Mutating a Minibinder Against a Plant UBC Core Domain

The target is a UBC core domain-containing protein from flowering plants (Mesangiospermae): MGSEGSSVVVPRNFRLLQELERGEKGIGDGTVSYGMDDADDIYMQSWTGTIIGPPGTVHEGRIHQLKLFCGKDYPDNPPSVRFQTRINMTCVNQETGAVEPHLFPMLANWKREHTMEDVLIQLKREMMSPQNRKLTQPPEGNEEARVDQKGLVVRCCIV

The starting design is a helical minibinder of 64 residues: MSEELERLLEAVVSLFRKIDEDYADYFDKNREPFLEPLEDLFKRPGKRSSKLIKFLEKIAKKAQ

In silico complex, binder last:
Amino acid sequence: MGSEGSSVVVPRNFRLLQELERGEKGIGDGTVSYGMDDADDIYMQSWTGTIIGPPGTVHEGRIHQLKLFCGKDYPDNPPSVRFQTRINMTCVNQETGAVEPHLFPMLANWKREHTMEDVLIQLKREMMSPQNRKLTQPPEGNEEARVDQKGLVVRCCIV
Amino acid sequence: MSEELERLLEAVVSLFRKIDEDYADYFDKNREPFLEPLEDLFKRPGKRSSKLIKFLEKIAKKAQ
């Protein structure tokens, strides 16, 4: 048996219970938050996150809502993350709202110790980065889903 | 209080074991790692969230 420095592995469902409690208690200064969408979902897959746009950026004053989906292989694999509100960021697909893993290092190089909180905090940090802090933003509002030419869900503005 | 929480814990663990067929063998061989994180959640005095408790109660009902 190999000797590796790995600690005890927490199973998916217990890890998500810890995240549920963490999100309910509140996180840091309150500019990011998240919660489970359906209290009856024993698989704890669908979550909604919120990020308050940082001051000193074009995102200031905006409240961004995101869906996080923790699949069957979470946390060995990252969650899928999609902005529901309109936002222009380098790591976000403008048609789908998806945070693209190859453009967002935490998702590309995911480690099971990372959490949904970590993702939201890093997305907030990306809003403050030089390439994103002044990037022209679309009109504020929630986007409705639509399907693109490849059958992927895309967002459009909903009044 | 302690007795009801232990019943709730056992029901939650039992349901999770039933629905996670891929973990059945691993779970039988590694029970302590599954229990410790959940016990940590219940040992935090005054910090358990209402959503966590409500979710665990719903899990326990489905385990019956």
């Amino acid at each position: 048996m190999g000797s590796e420095g790995s600690s005890v592995v927490v199973p998916r469902n217990f890890r998500l219970l810890q995240e549920l409690e963490r999100g309910e208690k509140g996180i840091g200064d309150g500019t990011v938050s998240y919660g489970m969408d359906d209290a009856d979902d024993i698989y704890m897959q669908s979550w909604t996150g919120t990020i308050i746009g940082p001051p000193g950026t074009v995102h200031e004053g905006r409240i961004h809502q995101l869906k996080l989906f923790c699949g069957k292989d979470y946390p060995d694999n990252p969650p899928s993350v999609r902005f529901q509100t309109r936002i222009n960021m380098t790591c976000v697909n403008q048609e789908t709202g998806a945070v693209e893993p190859h453009l967002f290092p935490m998702l590309a190089n995911w480690k099971r110790e990372h959490t949904m909180e970590d993702v939201l905090i890093q997305l907030k940090r990306e809003m403050m980065s030089p390439q994103n802090r002044k990037l022209t933003q679309p009109p504020e509002g929630n986007e409705e889903a639509r399907v693109d030419q490849k059958g992927l869900v895309v967002r459009c503005c909903i009044v | 209080m302690s007795e009801e929480l232990e019943r709730l814990l056992e029901a939650v663990v039992s349901l999770f074991r039933k629905i996670d067929e891929d973990y059945a063998d691993y779970f039988d061989k590694n029970r302590e790692p599954f229990l410790e994180p959940l016990e940590d959640l219940f040992k935090r005095p005054g910090k358990r969230s209402s959503k966590l408790i409500k979710f665990l109660e719903k899990i326990a009902k489905k385990a019956q």

The site on the target includes a helical stretch, where F14, L17 and L20 lie among the polar residues R12, N13, Q18, E21, E24 and K25. Nearby are V9 and P11 in the preceding loop, M36 in a strand, a loop running from A39 to M44, and the loop residues D76 and R112.

Nothing here is measured: the structures are predicted, and each mutation's effect is inferred from a computed assessment of the interface. Mutations always refer to the binder, and each candidate is built from and compared with the incumbent, the best design so far. The first incumbent is the starting design, which cannot be placed reliably on the target.

The first candidate, P33R/R48E, is predicted to be harmful. It replaces a rigid proline in the binder's second helix and reverses a charge farther along. Neither design has a dependable placement, so contacts cannot explain the result, and both mutations are dropped.

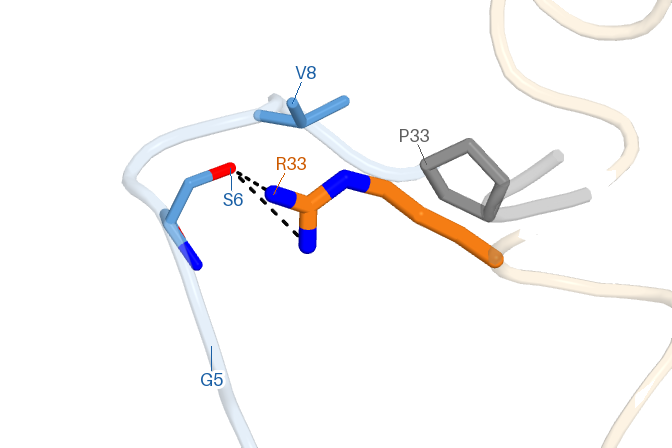
P33R near target G5, S6 and V8, with the old binder laid onto the new pose, the old side chain gray, the new one orange and target residues blue. Here and below, any dashes link polar atoms that lie close in one sampled model; the description keeps to bonds found in a majority of the models.

K58Y is expected to hurt. An aromatic ring replaces a flexible, positive side chain in the third helix, but the binding mode stays uncertain and the cause is unclear. The binder keeps K58.

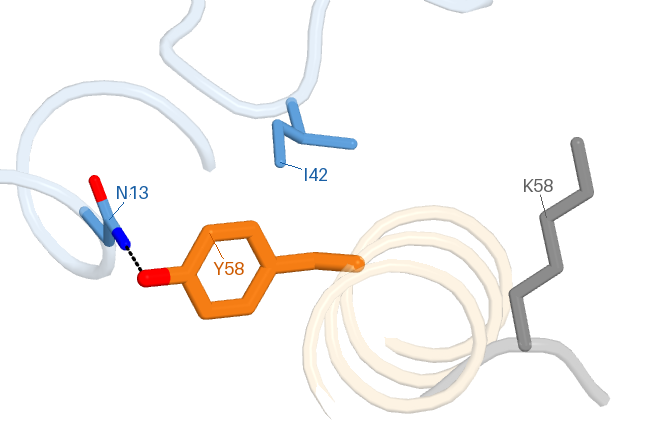
K58Y near target N13 and I42, with the old binder laid onto the new pose.

With F16H/F34Y, the modelled interaction gets weaker. Phenylalanines in the first and second helices both become more polar, which could cost hydrophobic burial, though there is no trustworthy pose to check this against. The starting design remains the incumbent.

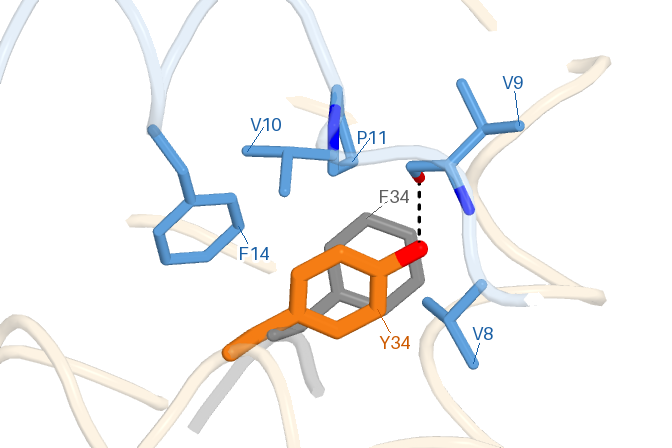
F34Y beside target V8, V9, V10, P11 and F14, with the old binder laid onto the new pose.

F27Y is predicted to be beneficial. The binder now takes a definite position, with Y27 in its second helix resting against target P11 and F14. Aromatic rings pair well with proline and phenylalanine, but the old residue also had a ring, and no hydrogen bond to the target explains the hydroxyl's advantage. This candidate becomes the incumbent.

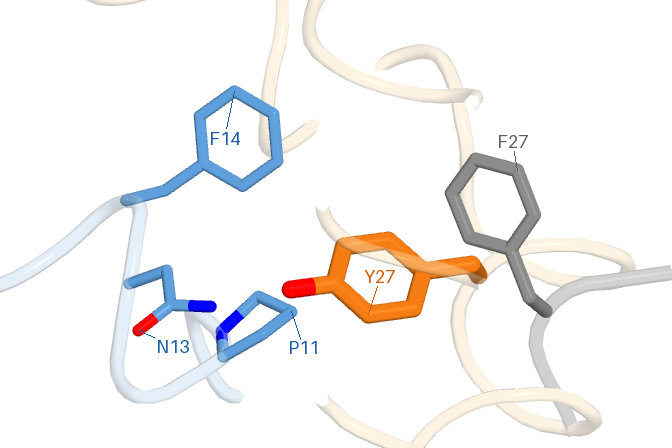
F27Y with target P11, N13 and F14.

D20E/F34L gives a predicted loss. In the incumbent, the binder's loop residue D20 grazes target R12 and N13, while its F34 joins Y27 against target P11 and F14. Lengthening the acid and removing the ring leaves the placement uncertain, and the pair is discarded.

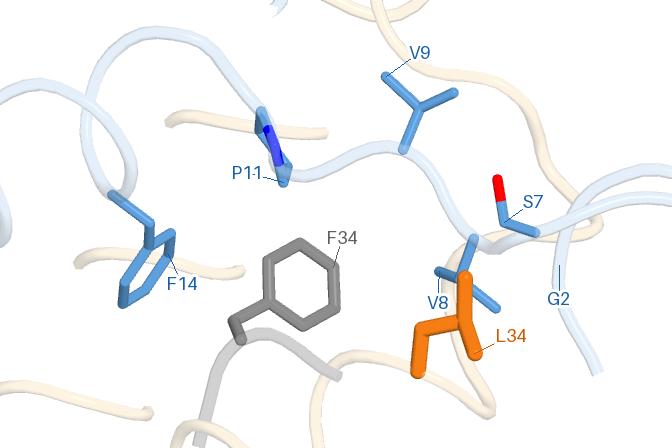
F34L near target V8, V9, P11 and F14, with the variant laid onto the earlier design's pose.

F55L is predicted to be strongly deleterious. The incumbent's F55, in the third helix, lies against target L17, L20, M36, A39, D41, I42 and M44, a largely hydrophobic patch. With leucine the pose is no longer reliable, perhaps because this design depends on the broad ring to span that patch. F55 stays.

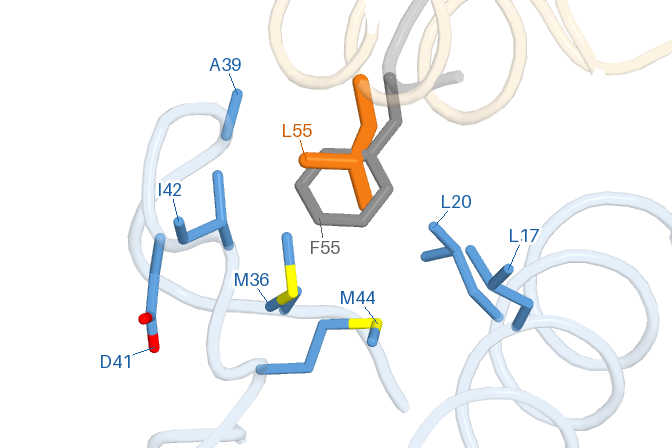
F55L among target L17, L20, M36, A39, D41, I42 and M44.

L41F/S49L/K51Y/F55S is expected to hurt. Beforehand, the binder's L41 touches target E21, its loop residue S49 hydrogen bonds to target E21 and E24, and the backbone of its K51 bonds to target E24. The candidate gives up both the S49 hydroxyl and the F55 ring, and has no settled placement. No one mutation can be blamed, and none is kept.

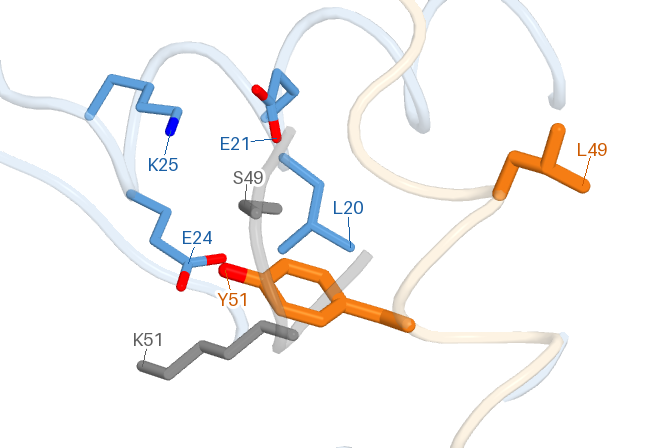
S49L and K51Y near target L20, E21, E24 and K25, with the variant laid onto the earlier design's pose.

F34L alone is predicted to be harmful. The ring that met target P11 and F14 gives way to a smaller, branched side chain, and the pose becomes doubtful. Reduced hydrophobic contact may matter in this background, so the incumbent stands.

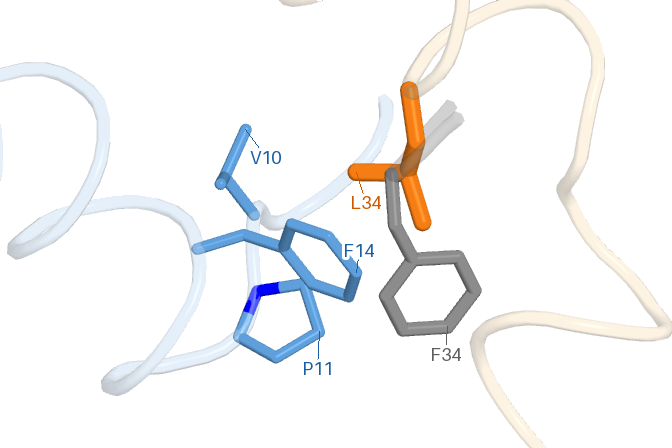
F34L with target V10, P11 and F14.

D20E alone brings a large predicted loss. It keeps the charge and adds just a methylene group, yet the binder loses its defined position. The light contact of its D20 with target R12 and N13 hardly explains so large an effect. The mutation is dropped.

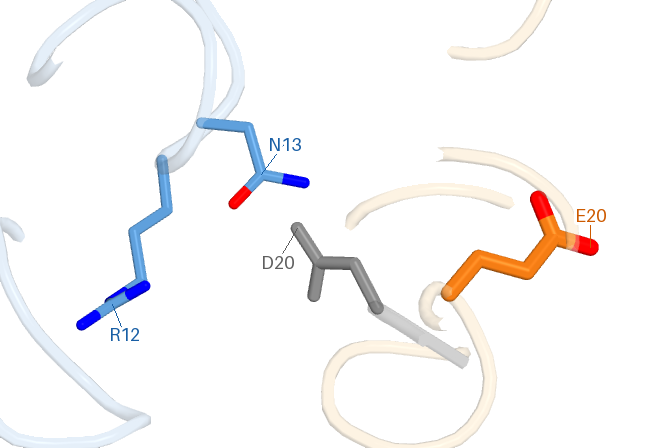
D20E with target R12 and N13.

L41F/K54R makes the modelled interaction weaker. The binder's L41, in the second helix, lay against target E21, while its K54, in the third, had no lasting target contact. The candidate's placement is too uncertain to show which mutation matters, and neither is retained.

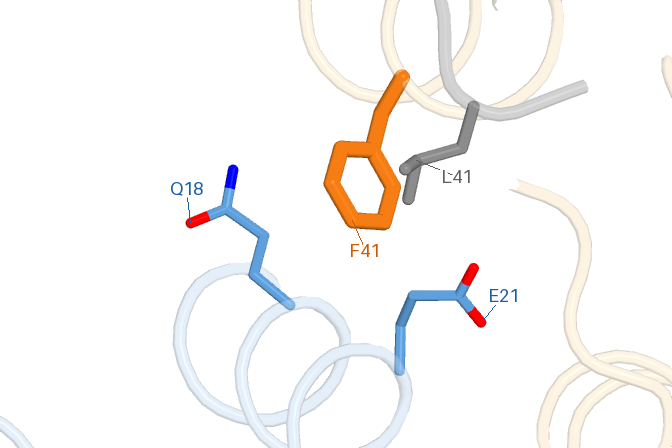
L41F with target Q18 and E21.

L41P/S49Y is predicted to be very harmful. Proline can disrupt the binder's second helix, and a bulky tyrosine is unlikely to reproduce the hydrogen bonds from its S49 to target E21 and E24. Either could account for the loss of a reliable pose. The incumbent is unchanged.

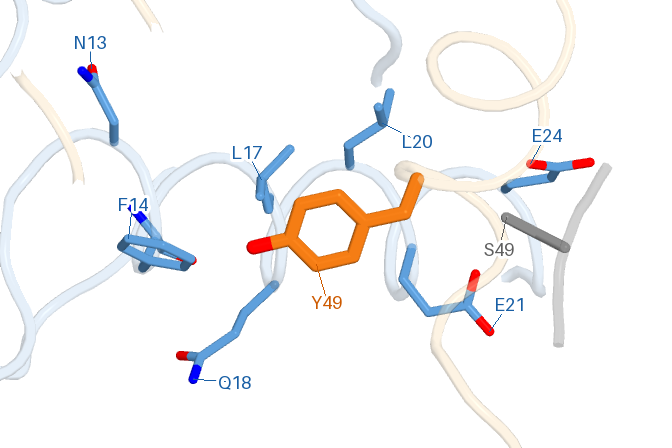
S49Y near target L17, L20, E21 and E24, with the variant laid onto the earlier design's pose.

Y27F/L56I is expected to hurt badly. It removes the hydroxyl from the ring beside target P11 and F14, and puts a beta-branched residue where the binder's third helix meets target L17. The placement becomes uncertain again, consistent with the earlier preference for tyrosine, although L56I may contribute. Both mutations are rejected.

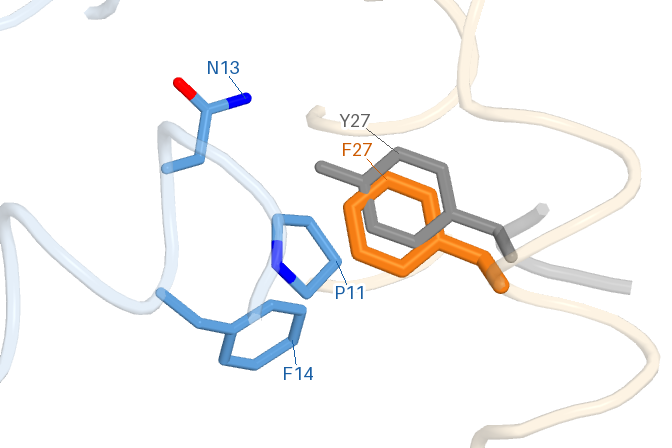
Y27F with target P11, N13 and F14.

K29V is predicted to be neutral. Neither side chain at this second-helix position makes steady contact with the target. Elsewhere, the binder's K58 gains contact with target A39 and its Y23 loses a hydrogen bond to target R112, with no clear net effect. The incumbent keeps K29.

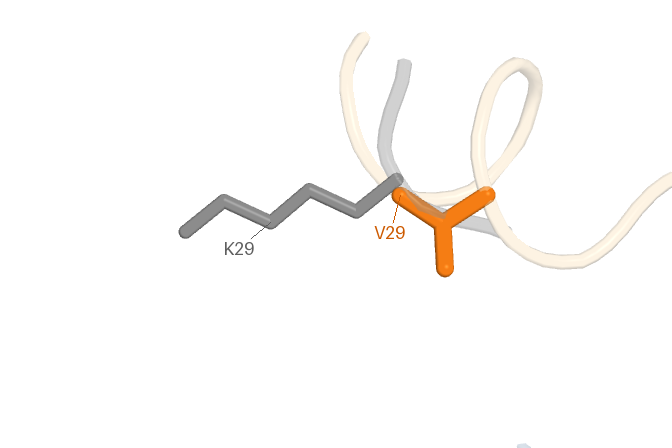
K29V, with no target residue close enough to be drawn.

K18R/F34L yields a large predicted gain. The binder's L34 touches target F14 but not P11, and position 18, in its first helix, has no steady target contact before or after. Its L52 gains a backbone hydrogen bond to target E24, and its K58 and K62 reach target A39 and D40, while some contacts with target V8, F14 and E24 fade.

F34L alone was a predicted loss on the same incumbent, so K18R makes the difference here. It may act through the binder's own structure, but the contacts do not reveal how, or whether it would help alone. The pair becomes the incumbent.

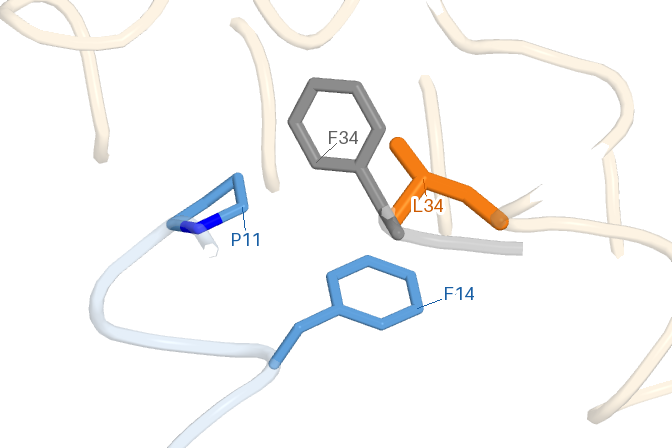
F34L with target P11 and F14.

L41F/L52I is predicted to be helpful. Where the binder's L41 only brushed target E21, F41 lies against both L17 and E21. In the third helix, I52 keeps contact with target L20 and E21 but loses L17 and the backbone bond to E24, as other contacts shift around it. The larger ring may cover surface that the isoleucine vacates, although L41F appeared earlier in unfavorable combinations and cannot be credited alone. Both mutations are carried forward.

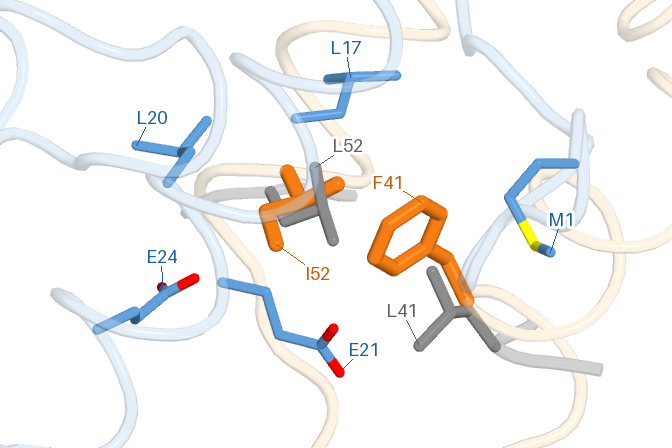
L52I and L41F with target L17, L20, E21 and E24.

With I19Q/D20E/P37F/P45V, the modelled interaction gets stronger. The binder's I19, in the first helix, made packing contacts with target I42 and Y43. Q19 still touches Y43, and its amide allows hydrogen bonds to target N13 and the backbone of I42. The binder's D20 had by now bonded to the backbone of target N13, and the longer E20 reaches that of R12 as well. Backbone NH groups at the start of a helix are natural partners for a carboxylate.

In the binder's second helix, F37 extends the old proline's contact with target F14 to Q18, and V45 gains contact with target E21. Removing prolines may also steady that helix. The binder's Y23 now hydrogen bonds to target D76. All four mutations enter the incumbent, with the credit undivided. Since D20E alone was strongly unfavorable earlier, its value appears to depend on context.

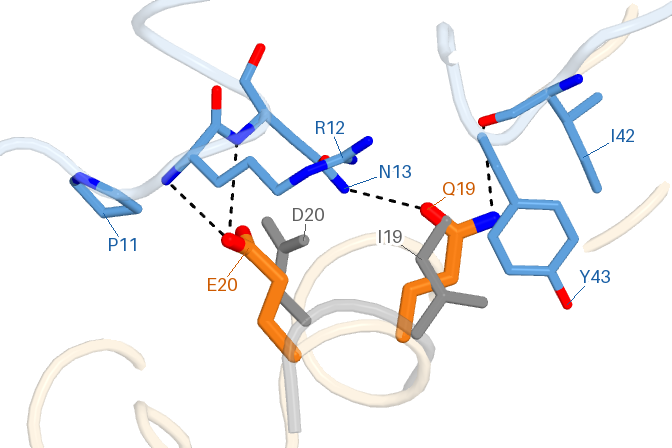
D20E and I19Q with target P11, R12, N13, I42 and Y43.

Q19Y/E20L is predicted to be strongly deleterious. The binder's Y19 touches target R12, Y43 and K72, and its L20 touches target R12, but the hydrogen bonds from both positions to target R12, N13 and I42 disappear. Extra nonpolar contact apparently cannot make up for leaving these polar groups without their partners. The incumbent retains Q19 and E20.

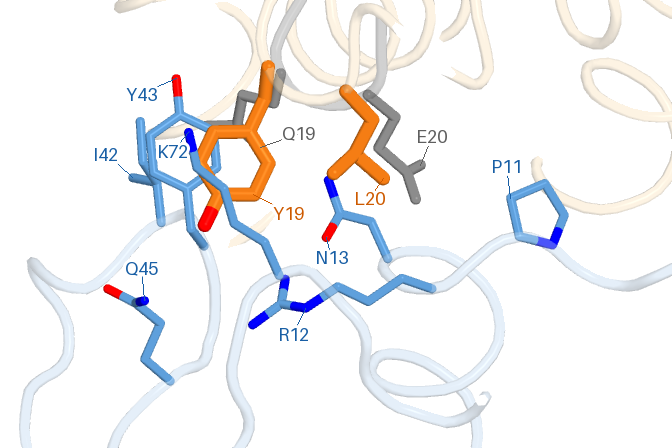
Q19Y and E20L with target R12, N13, I42, Y43 and K72.

K54R/F55L is predicted to be harmless, with no clear gain. The binder's L55 touches target D40, I42 and M44, giving up the ring's contacts with L20, M36, A39 and D41, and its K58 loses a hydrogen bond to the backbone of target A39. However, its R54 forms a salt bridge with target D40, where the lysine had no steady contact. That bridge, or the interface built up since F55L was tried alone, may offset the smaller side chain. The incumbent stands.

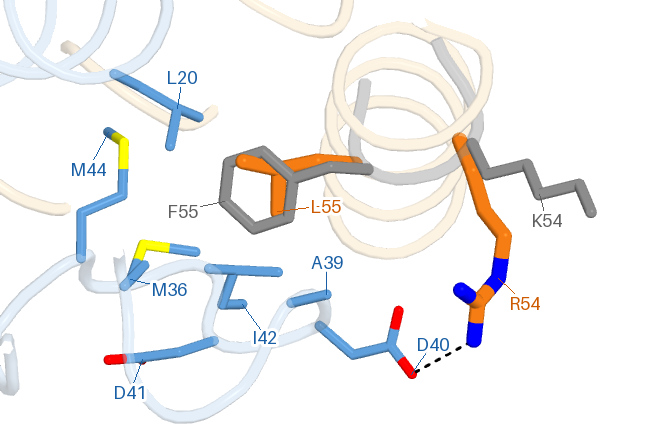
F55L and K54R with target L20, M36, A39, D40, D41, I42 and M44.

E10K leaves the modelled interaction about the same. Neither residue at this first-helix position holds a target contact, which probably explains why the charge reversal is tolerated. The binder's I52 picks up contact with target E21, but the mutation is not kept.

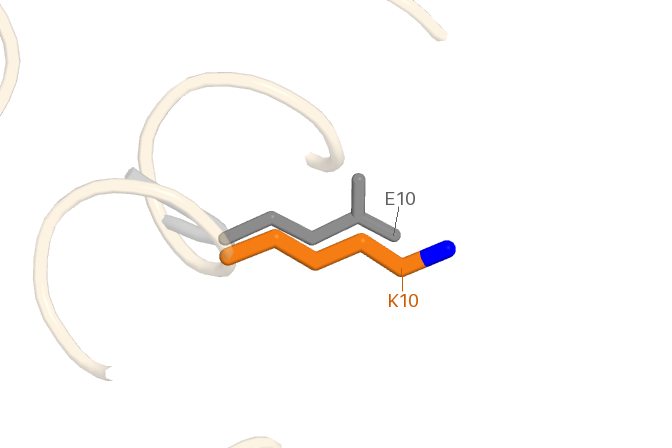
E10K, with no target residue close enough to be drawn.

The best design overall is therefore K18R/I19Q/D20E/F27Y/F34L/P37F/L41F/P45V/L52I, with a confidently modelled interface and a large predicted gain over the start: MSEELERLLEAVVSLFRRQEEDYADYYDKNREPLLEFLEDFFKRVGKRSSKIIKFLEKIAKKAQ

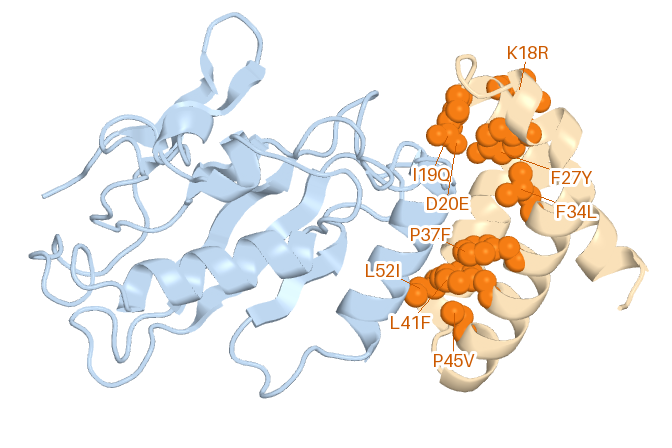
The final complex, with the target pale blue, the binder pale orange and side chains that differ from the start as orange spheres.

The predictions favor a binder that covers this target's hydrophobic surface with aromatic and aliphatic side chains. Binder Y26, Y27 and L34 meet target P11, while binder F16, Y27, L34, F37 and L38 surround target F14, with tyrosine preferred to phenylalanine at position 27. Binder F16, F41 and L56 cover target L17, and binder I52 meets target L20. Binder F55 spans the patch formed by target L20, M36, I42 and M44.

At the polar edges, the favored design offers matching partners. Binder Q19 and E20 supply an amide and a carboxylate for target N13 and the nearby backbone, and binder Y23 hydrogen bonds to target D76. Binder S49 bonds to target E24, while binder R44 and K58 form salt bridges with target E21 and D40. Several of these residues were never varied alone, so their roles rest on the modelled structure.

The predictions argue against replacing the polar pair at binder positions 19 and 20 with bulky or nonpolar residues, and against shrinking F55 without support elsewhere. Combinations with proline at 41 or a large residue at 49 also fare poorly, while the mutations tried at 10 and 29 matter little. D20E, F34L and L41F each appear in both predicted losses and predicted gains, so each side chain is best judged together with the rest of the design.